Researcher: The target is a polymerase nucleotidyl transferase domain-containing protein from Synechococcales.

Target sequence: MATLSAIRQERRSLRLAELKQGVRVVLEDHPLGEVWLFGSLARGDWDAFSDVDLLAISASSADARNLADALQSAGLGDDVLALSTDDWQRLRSGDDPYWRVIGAEALRLDTP

Starting nanobody, numbered sequentially: EVQLVESGGGLVQAGGSLRLSCVASGITSDLLFMAWYRQPPGNERDWVATIYRDKIYYADSVKGRFTVSRDNAKNTLYLQMNSLEPEDTATYYCWDFKRSIWGQGTLVTVSS

A model of the two together, with the target as the first chain:
């Protein structure tokens, strides 16, 4: 008999696989883009009512905004954050505690 | 697209107060993913405060003296600065980190 914890782990794994597949499709048109997951789904404390929080990363802020718009249009996240690569690297190691937490918990979705 | 315009800077004596405004125009910003940074003369930009939905984080150097607020009807983010010190002298920038957009800055000079 599966525990509630085991059921949530399986549902999380299926959700991550769905997200990775959707991201792969979007990145066909954005070949230098990166997509990261953060928030409760990345931490493993996700439930069915939790938001899916995404970072859209590209070399320029404009390209990152275009990727974020594409991810939202594909229904992959409502609040997709758009950052340049330089800003992402700076924020992950900076003094802002909000970005420190994100930098520690974020998972890449754009790699196989 | 979205533009951010800071105002309210000026010269103030130590111990004084100022209120900075950051007005968002263009595509509606919800002001949920915002930050204040400052750049002292001849130095790098330092983090001041981050606004993430209902949560607000402050740098230790300003905690208790600075307060962030927003007025969504006016698309305006505020920074109330009390008990100003000469070390608070800087150009203050607001940043929409959902779309990676910076304002042009407003200068604050605190005289001893």
């Amino acid at each position: 008999m599966a525990t509630l914890s085991a059921i949530r782990q399986e549902r999380r794994s299926l959700r991550l696989a769905e997200l990775k597949q959707g991201v792969r499709v979007v990145l066909e048109d954005h070949p230098l883009g990166e997509v990261w997951l953060f928030g409760s789904l990345a931490r493993g404390d996700w439930d069915a009512f939790s938001d899916v929080d995404l970072l859209a990363i590209s070399a320029s802020s404009a390209d990152a905004r275009n990727l974020a718009d594409a991810l939202q249009s594909a229904g992959l996240g409502d609040d997709v954050l758009a950052l340049s690569t330089d800003d992402w690297q700076r924020l992950r190691s900076g003094d802002d505690p909000y970005w420190r937490v994100i930098g520690a918990e974020a998972l890449r979705l754009d790699t196989p | 697209e979205v533009q951010l315009v800071e105002s309210g800077g000026g010269l103030v004596q130590a111990g004084g107060s100022l209120r900075l405004s950051c007005v968002a125009s263009g595509i509606t910003s919800d002001l949920l993913f915002m930050a204040w940074y400052r750049q002292p003369p001849g130095n790098e930009r330092d983090w001041v405060a981050t606004i993430y939905r209902d949560k607000i984080y402050y740098a230790d150097s300003v905690k208790g003296r600075f307060t962030v607020s927003r007025d969504n009807a006016k698309n305006t983010l505020y920074l109330q600065m009390n008990s100003l010190e000469p070390e608070d002298t800087a150009t203050y920038y607001c940043w929409d980190f959902k779309r990676s957009i910076w304002g042009q800055g407003t200068l604050v000079t605190v005289s001893s």

Modeller: All structures and changes in binding here are predictions, not measurements.

Researcher: What does S100D do in the nanobody's CDR3?

Modeller: The modelled interface improves. Serine hydrogen-bonds to target S61 and D87. Aspartate keeps the S61 bond, adds bonds to the side chain and backbone of target S84, and rests against S61, L83 and D87. These gains seem to outweigh the like charge of D87. This variant becomes the working design.

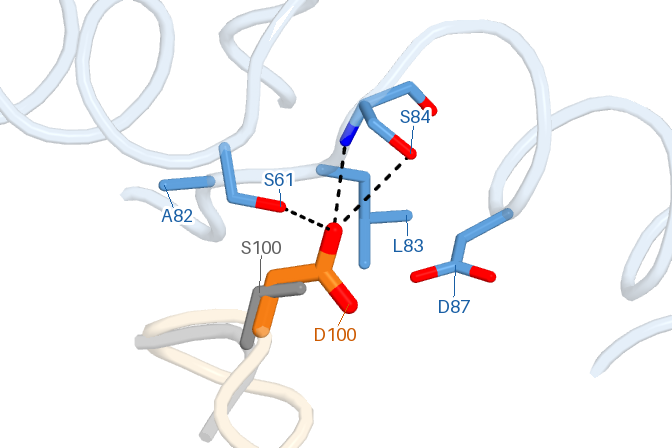
S100D near target S61, S84 and D87, with the old side chain gray, the new one orange and target residues blue. The close-ups each come from a single predicted structure, whose polar contacts are dashed; the text counts only contacts that most of the models share.

Researcher: What about F97Y/R99F, also in CDR3?

Modeller: The pair is computed to be strongly unfavorable. Tyrosine touches target L81 and Y98 as well as W99. Phenylalanine keeps arginine's packing and backbone bond with target R65, but cannot replace its salt bridge to target D69. Binder E1 also loses target R65, and binder F33 loses target L81. The missing salt bridges may matter, though neither mutation is isolated.

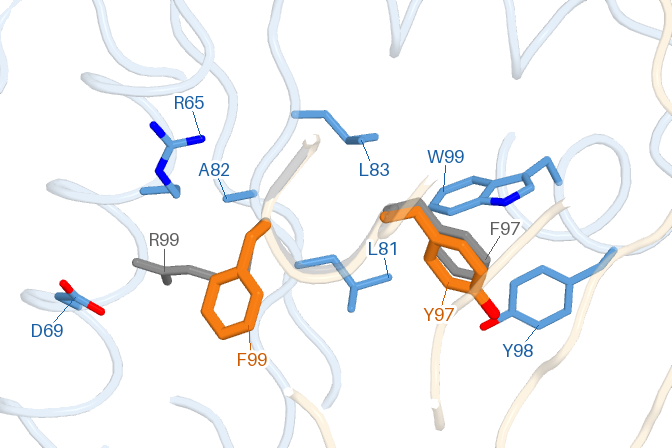
F97Y/R99F among target R65, D69, L81, Y98 and W99.

Researcher: And F33A/D100Y, spanning CDR1 and CDR3?

Modeller: The modelled interface deteriorates sharply, and the nanobody cannot be placed reliably. Alanine would give up most of the ring that lies against target D79 and L81, while tyrosine would put a bulky group among the target's serines. Either could be responsible.

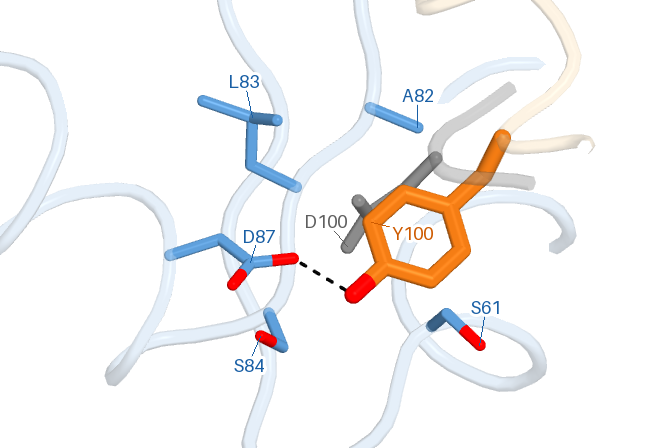
D100Y beside target S61, S84 and D87.

Researcher: How does T50N/Y57R fare in CDR2?

Modeller: It is computed to be very unfavorable, with no dependable pose. In the working design, T50 hydrogen-bonds to target D96 and Y57 leans on target Y98. A longer polar group and a flexible cation may fit this patch less well.

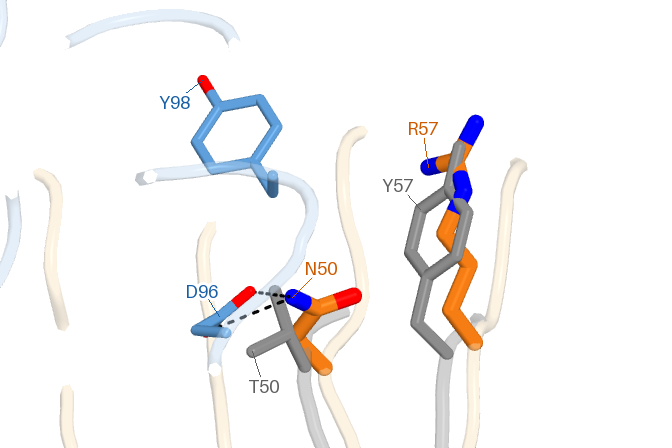
T50N/Y57R with target D96 and Y98.

Researcher: What happens with Y52H in the same loop?

Modeller: The modelled interface deteriorates, so we keep tyrosine. Histidine still touches target Y98 and adds a hydrogen bond to it, and binder W95 gains target W99. Farther away, binder E1 loses its salt bridge to target R65. The local contacts don't explain the decline.

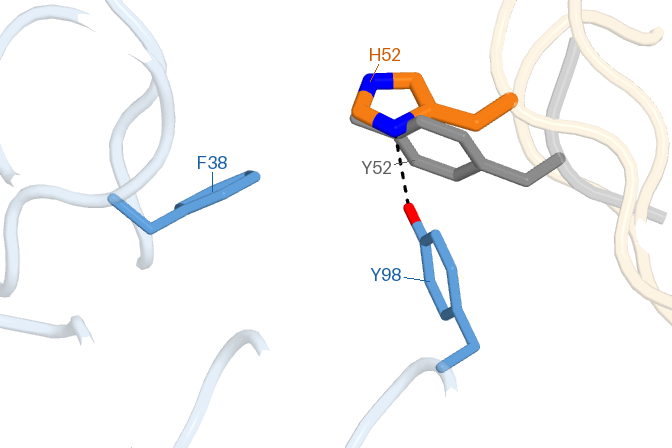
Y52H near target F38 and Y98.

Researcher: Suppose we make F33L/R99F?

Modeller: That is computed to be highly unfavorable, and the binding mode becomes uncertain. Leucine changes the shape presented to target D79 and L81, and phenylalanine again removes the charge facing target D69. Both variants containing R99F fare badly, but each has a second mutation.

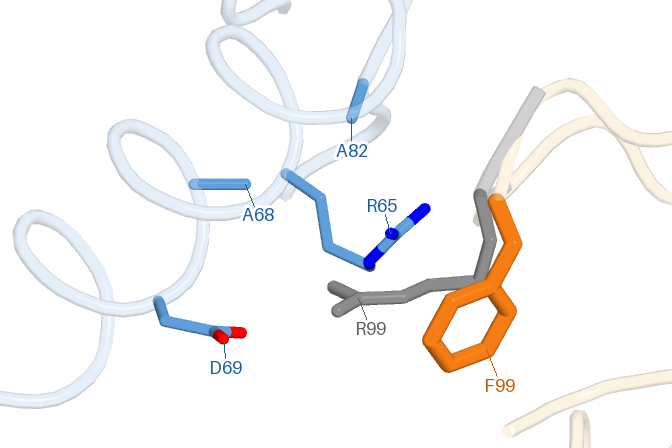
R99F beside target R65, A68 and D69.

Researcher: What does R53F do in CDR2?

Modeller: The modelled interface deteriorates greatly, leaving no trustworthy pose. Arginine forms salt bridges with three target aspartates, D51, D53 and D79. A large nonpolar ring is probably a poor neighbor for these carboxylates, which need water or polar partners.

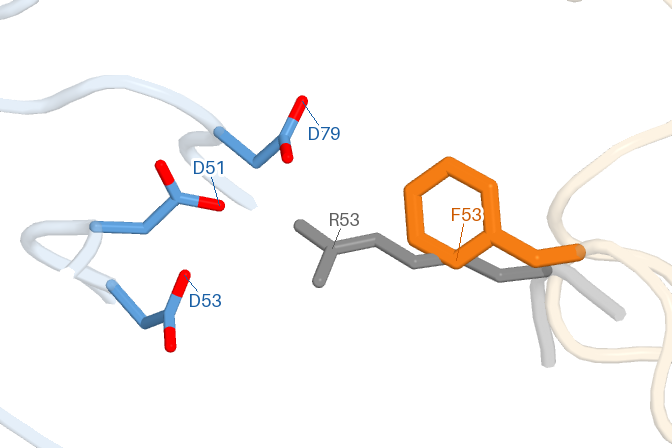
R53F facing target D51, D53 and D79.

Researcher: And D100L, back in CDR3?

Modeller: Leucine is computed to be strongly unfavorable, with no reliable placement. It resembles aspartate in shape and removes the like charge beside target D87, but its side chain cannot hydrogen-bond to target S61 or S84. That suggests the polar bonds matter more than the repulsion.

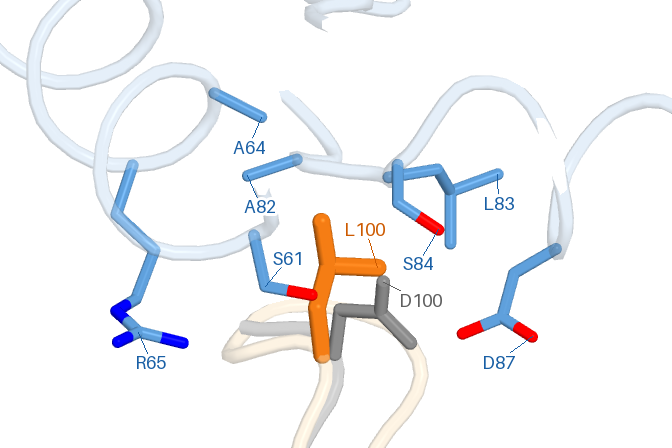
D100L, overlaid on the working design's pose, near target S61, S84 and D87.

Researcher: What about D100N/I101L?

Modeller: Here the modelled interface deteriorates severely, and the pose is unresolved. Asparagine trades one of aspartate's accepting oxygens for a donor, which could upset the bonds to target S61 and S84. Binder I101 only grazes target R65, but leucine could still alter the loop, so the cause stays open.

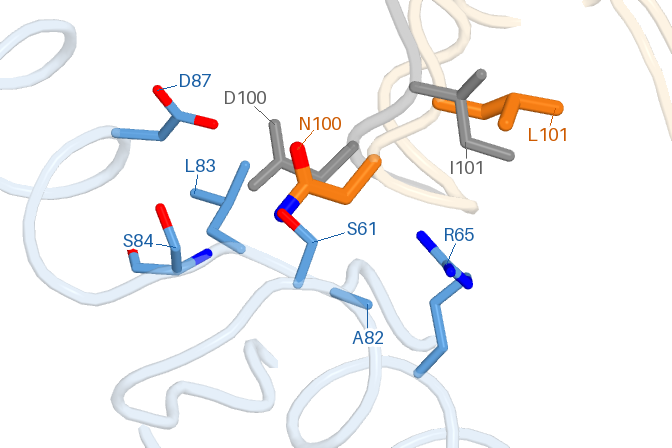
D100N/I101L with target S61, R65, S84 and D87.

Researcher: How does T50G/R99N turn out?

Modeller: It is computed to be very unfavorable, again without a convincing pose. Glycine lacks the hydroxyl for target D96, and the short, neutral asparagine cannot form a salt bridge with target D69. Two separate polar anchors go at once.

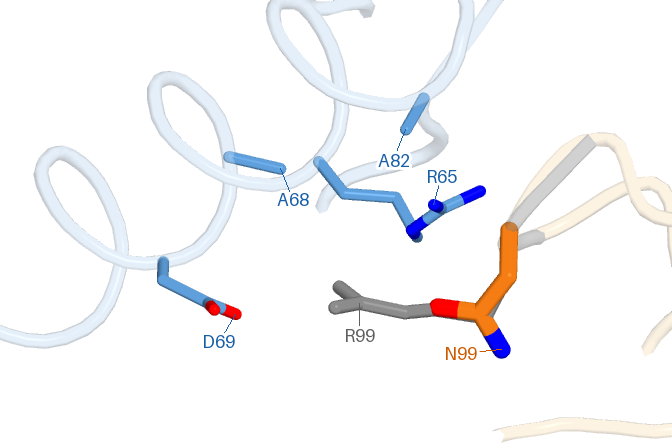
R99N near target R65, A68 and D69.

Researcher: What is the effect of Y52T?

Modeller: The modelled interface is essentially unchanged, and the working design stays. Threonine touches target Y98 as tyrosine does, suggesting that a ring is optional here. Binder Y57 gains target P97, while binder E1 loses target R65 and binder D100 stops packing against target D87.

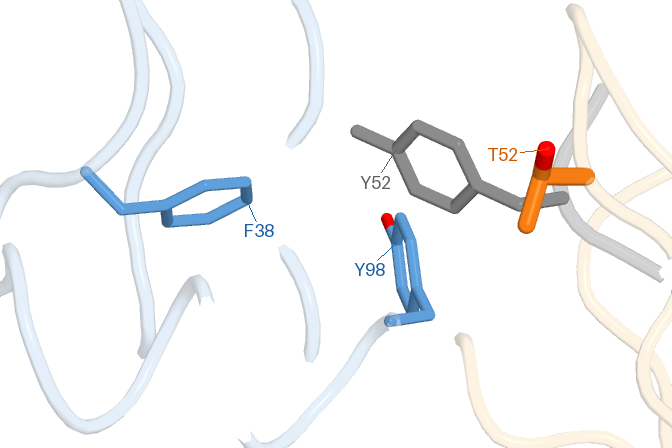
Y52T beside target F38 and Y98.

Researcher: And the neighboring mutations Y52L/R53N?

Modeller: Together they are computed to be highly unfavorable, and no pose is dependable. Leucine replaces the ring against target Y98, and asparagine gives up the salt bridges to the target's aspartates. Their separate effects are unknown.

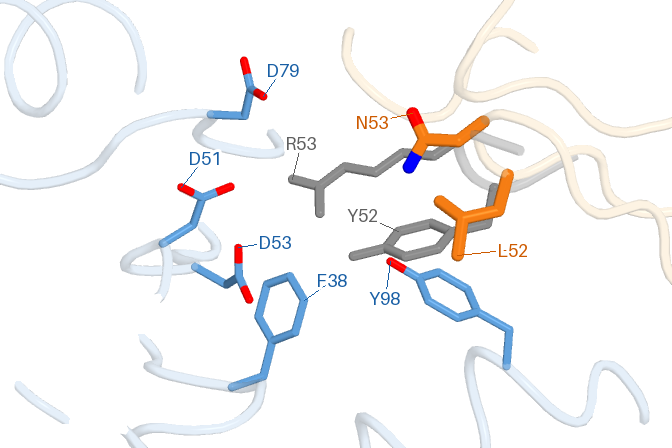
Y52L/R53N among target D51, D53, D79 and Y98.

Researcher: What does R53Y give?

Modeller: The modelled interface deteriorates, though less than with phenylalanine. A single hydrogen bond to target D79 replaces the salt bridges, and the hydroxyl may be what makes this ring more tolerable. Binder W95 gains target W99, but binder F33 loses its packing on target D79, as binder E1 does on target R65.

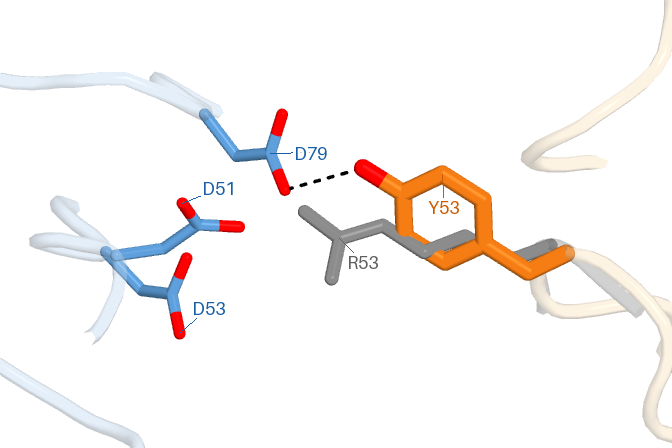
R53Y facing target D51, D53 and D79.

Researcher: What about R99P in CDR3?

Modeller: Proline is computed to be strongly unfavorable, leaving the placement uncertain. It removes the charge that pairs with target D69. It also constrains the backbone, which could disturb the hydrogen bond to target R65 and the adjacent binder K98's backbone bond to target A82.

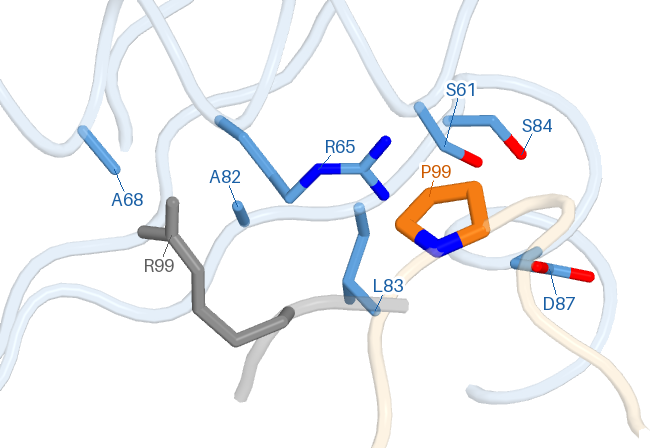
R99P, overlaid on the working design's pose, near target R65, A68 and A82.

Researcher: And R99Y?

Modeller: The modelled interface deteriorates sharply, with no reliable pose. Tyrosine offers bulk and a hydroxyl without proline's constraint, but no positive charge. Every replacement at this position shares that loss, so the salt bridge to target D69 probably matters, despite the like charge of target R65 nearby.

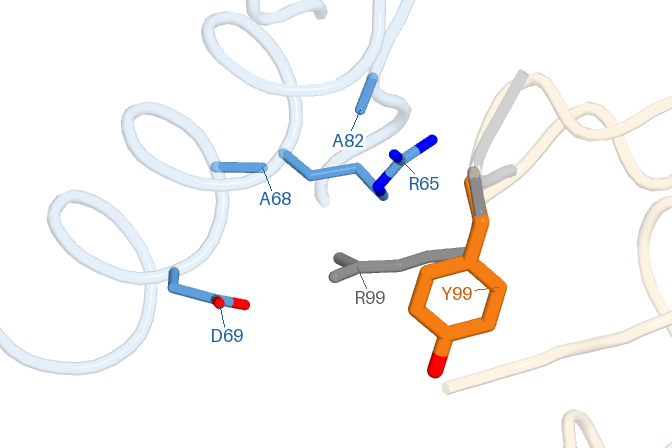
R99Y beside target R65, A68 and D69.

Researcher: How does F33H/Y52H do?

Modeller: This pair is computed to be favorable and becomes the working design. Where phenylalanine only packs, binder H33 hydrogen-bonds to target D79 while still touching L81. Binder H52 keeps the contact with target Y98, and binder Y57 gains target P97. Since Y52H alone is unfavorable, F33H probably supplies the benefit, at least in this combination, by giving the carboxylate a polar partner.

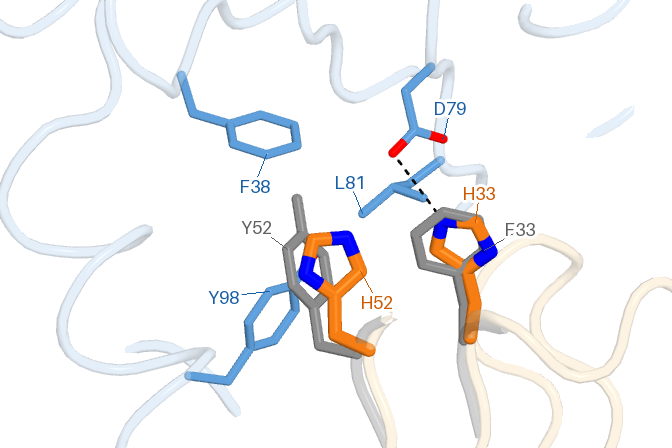
F33H/Y52H with target D79, L81 and Y98.

Researcher: What happens with D30G/R53G, in CDR1 and CDR2?

Modeller: The modelled interface improves, and both mutations are kept. Binder position 30 has no lasting target contact before or after. Binder R53, by now bridging only to target D79, gives way to a glycine with no stable contact, and binder K98 forms a salt bridge with D79 instead. Glycine may allow that handover without putting a ring beside the aspartates. Removing D30's negative charge could also help, so neither mutation gets sole credit.

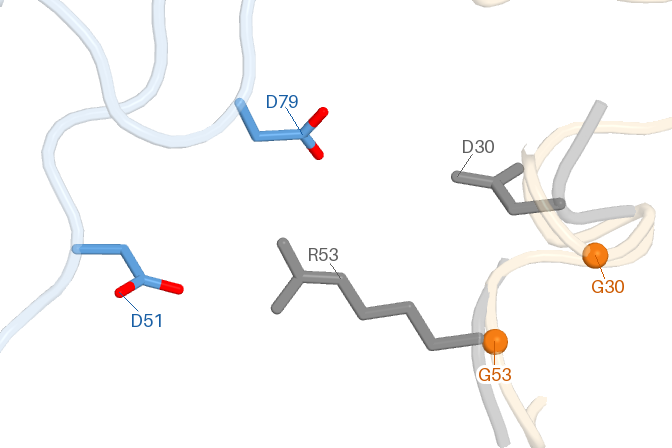
D30G/R53G with target D51 and D79.

Researcher: Which design is best overall?

Modeller: The one combining D30G/F33H/Y52H/R53G/D100 changes, where position 100 carries the S100D mutation. Its modelled interface improves greatly on the start, and the pose is predicted with confidence.

Its sequence: EVQLVESGGGLVQAGGSLRLSCVASGITSGLLHMAWYRQPPGNERDWVATIHGDKIYYADSVKGRFTVSRDNAKNTLYLQMNSLEPEDTATYYCWDFKRDIWGQGTLVTVSS

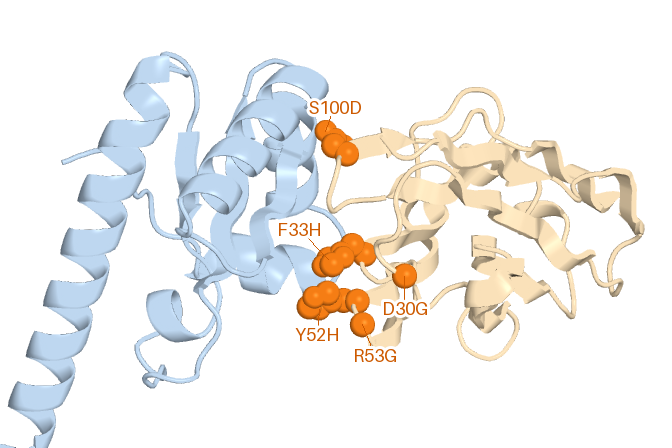
The final complex, with the target pale blue, the binder pale orange and side chains that differ from the start as orange spheres.

Researcher: What does this target want from a binder?

Modeller: The predictions favor an aromatic center with well-matched polar groups around it. Binder W95 and F97 cover target L83, L91, Y98 and W99, while binder W47, T50 and Y57 hold the target stretch from D95 to Y98, with W47 and T50 hydrogen-bonding to D96. The evidence for these is mostly their contacts, since none is changed alone.

In CDR3, the predictions favor aspartate at 100 for target S61 and S84, arginine at 99 for target D69, and a backbone bond from K98 to target A82. Target D79 appears to want a hydrogen-bonding ring at binder 33 and a positive partner, supplied by R53 or, in the best design, K98. Binder 52 accepts threonine about as well as tyrosine, whereas histidine there fares well only alongside H33.

They argue against aromatic rings at binder 53, neutral replacements at 99, and nonpolar or bulky side chains at 100.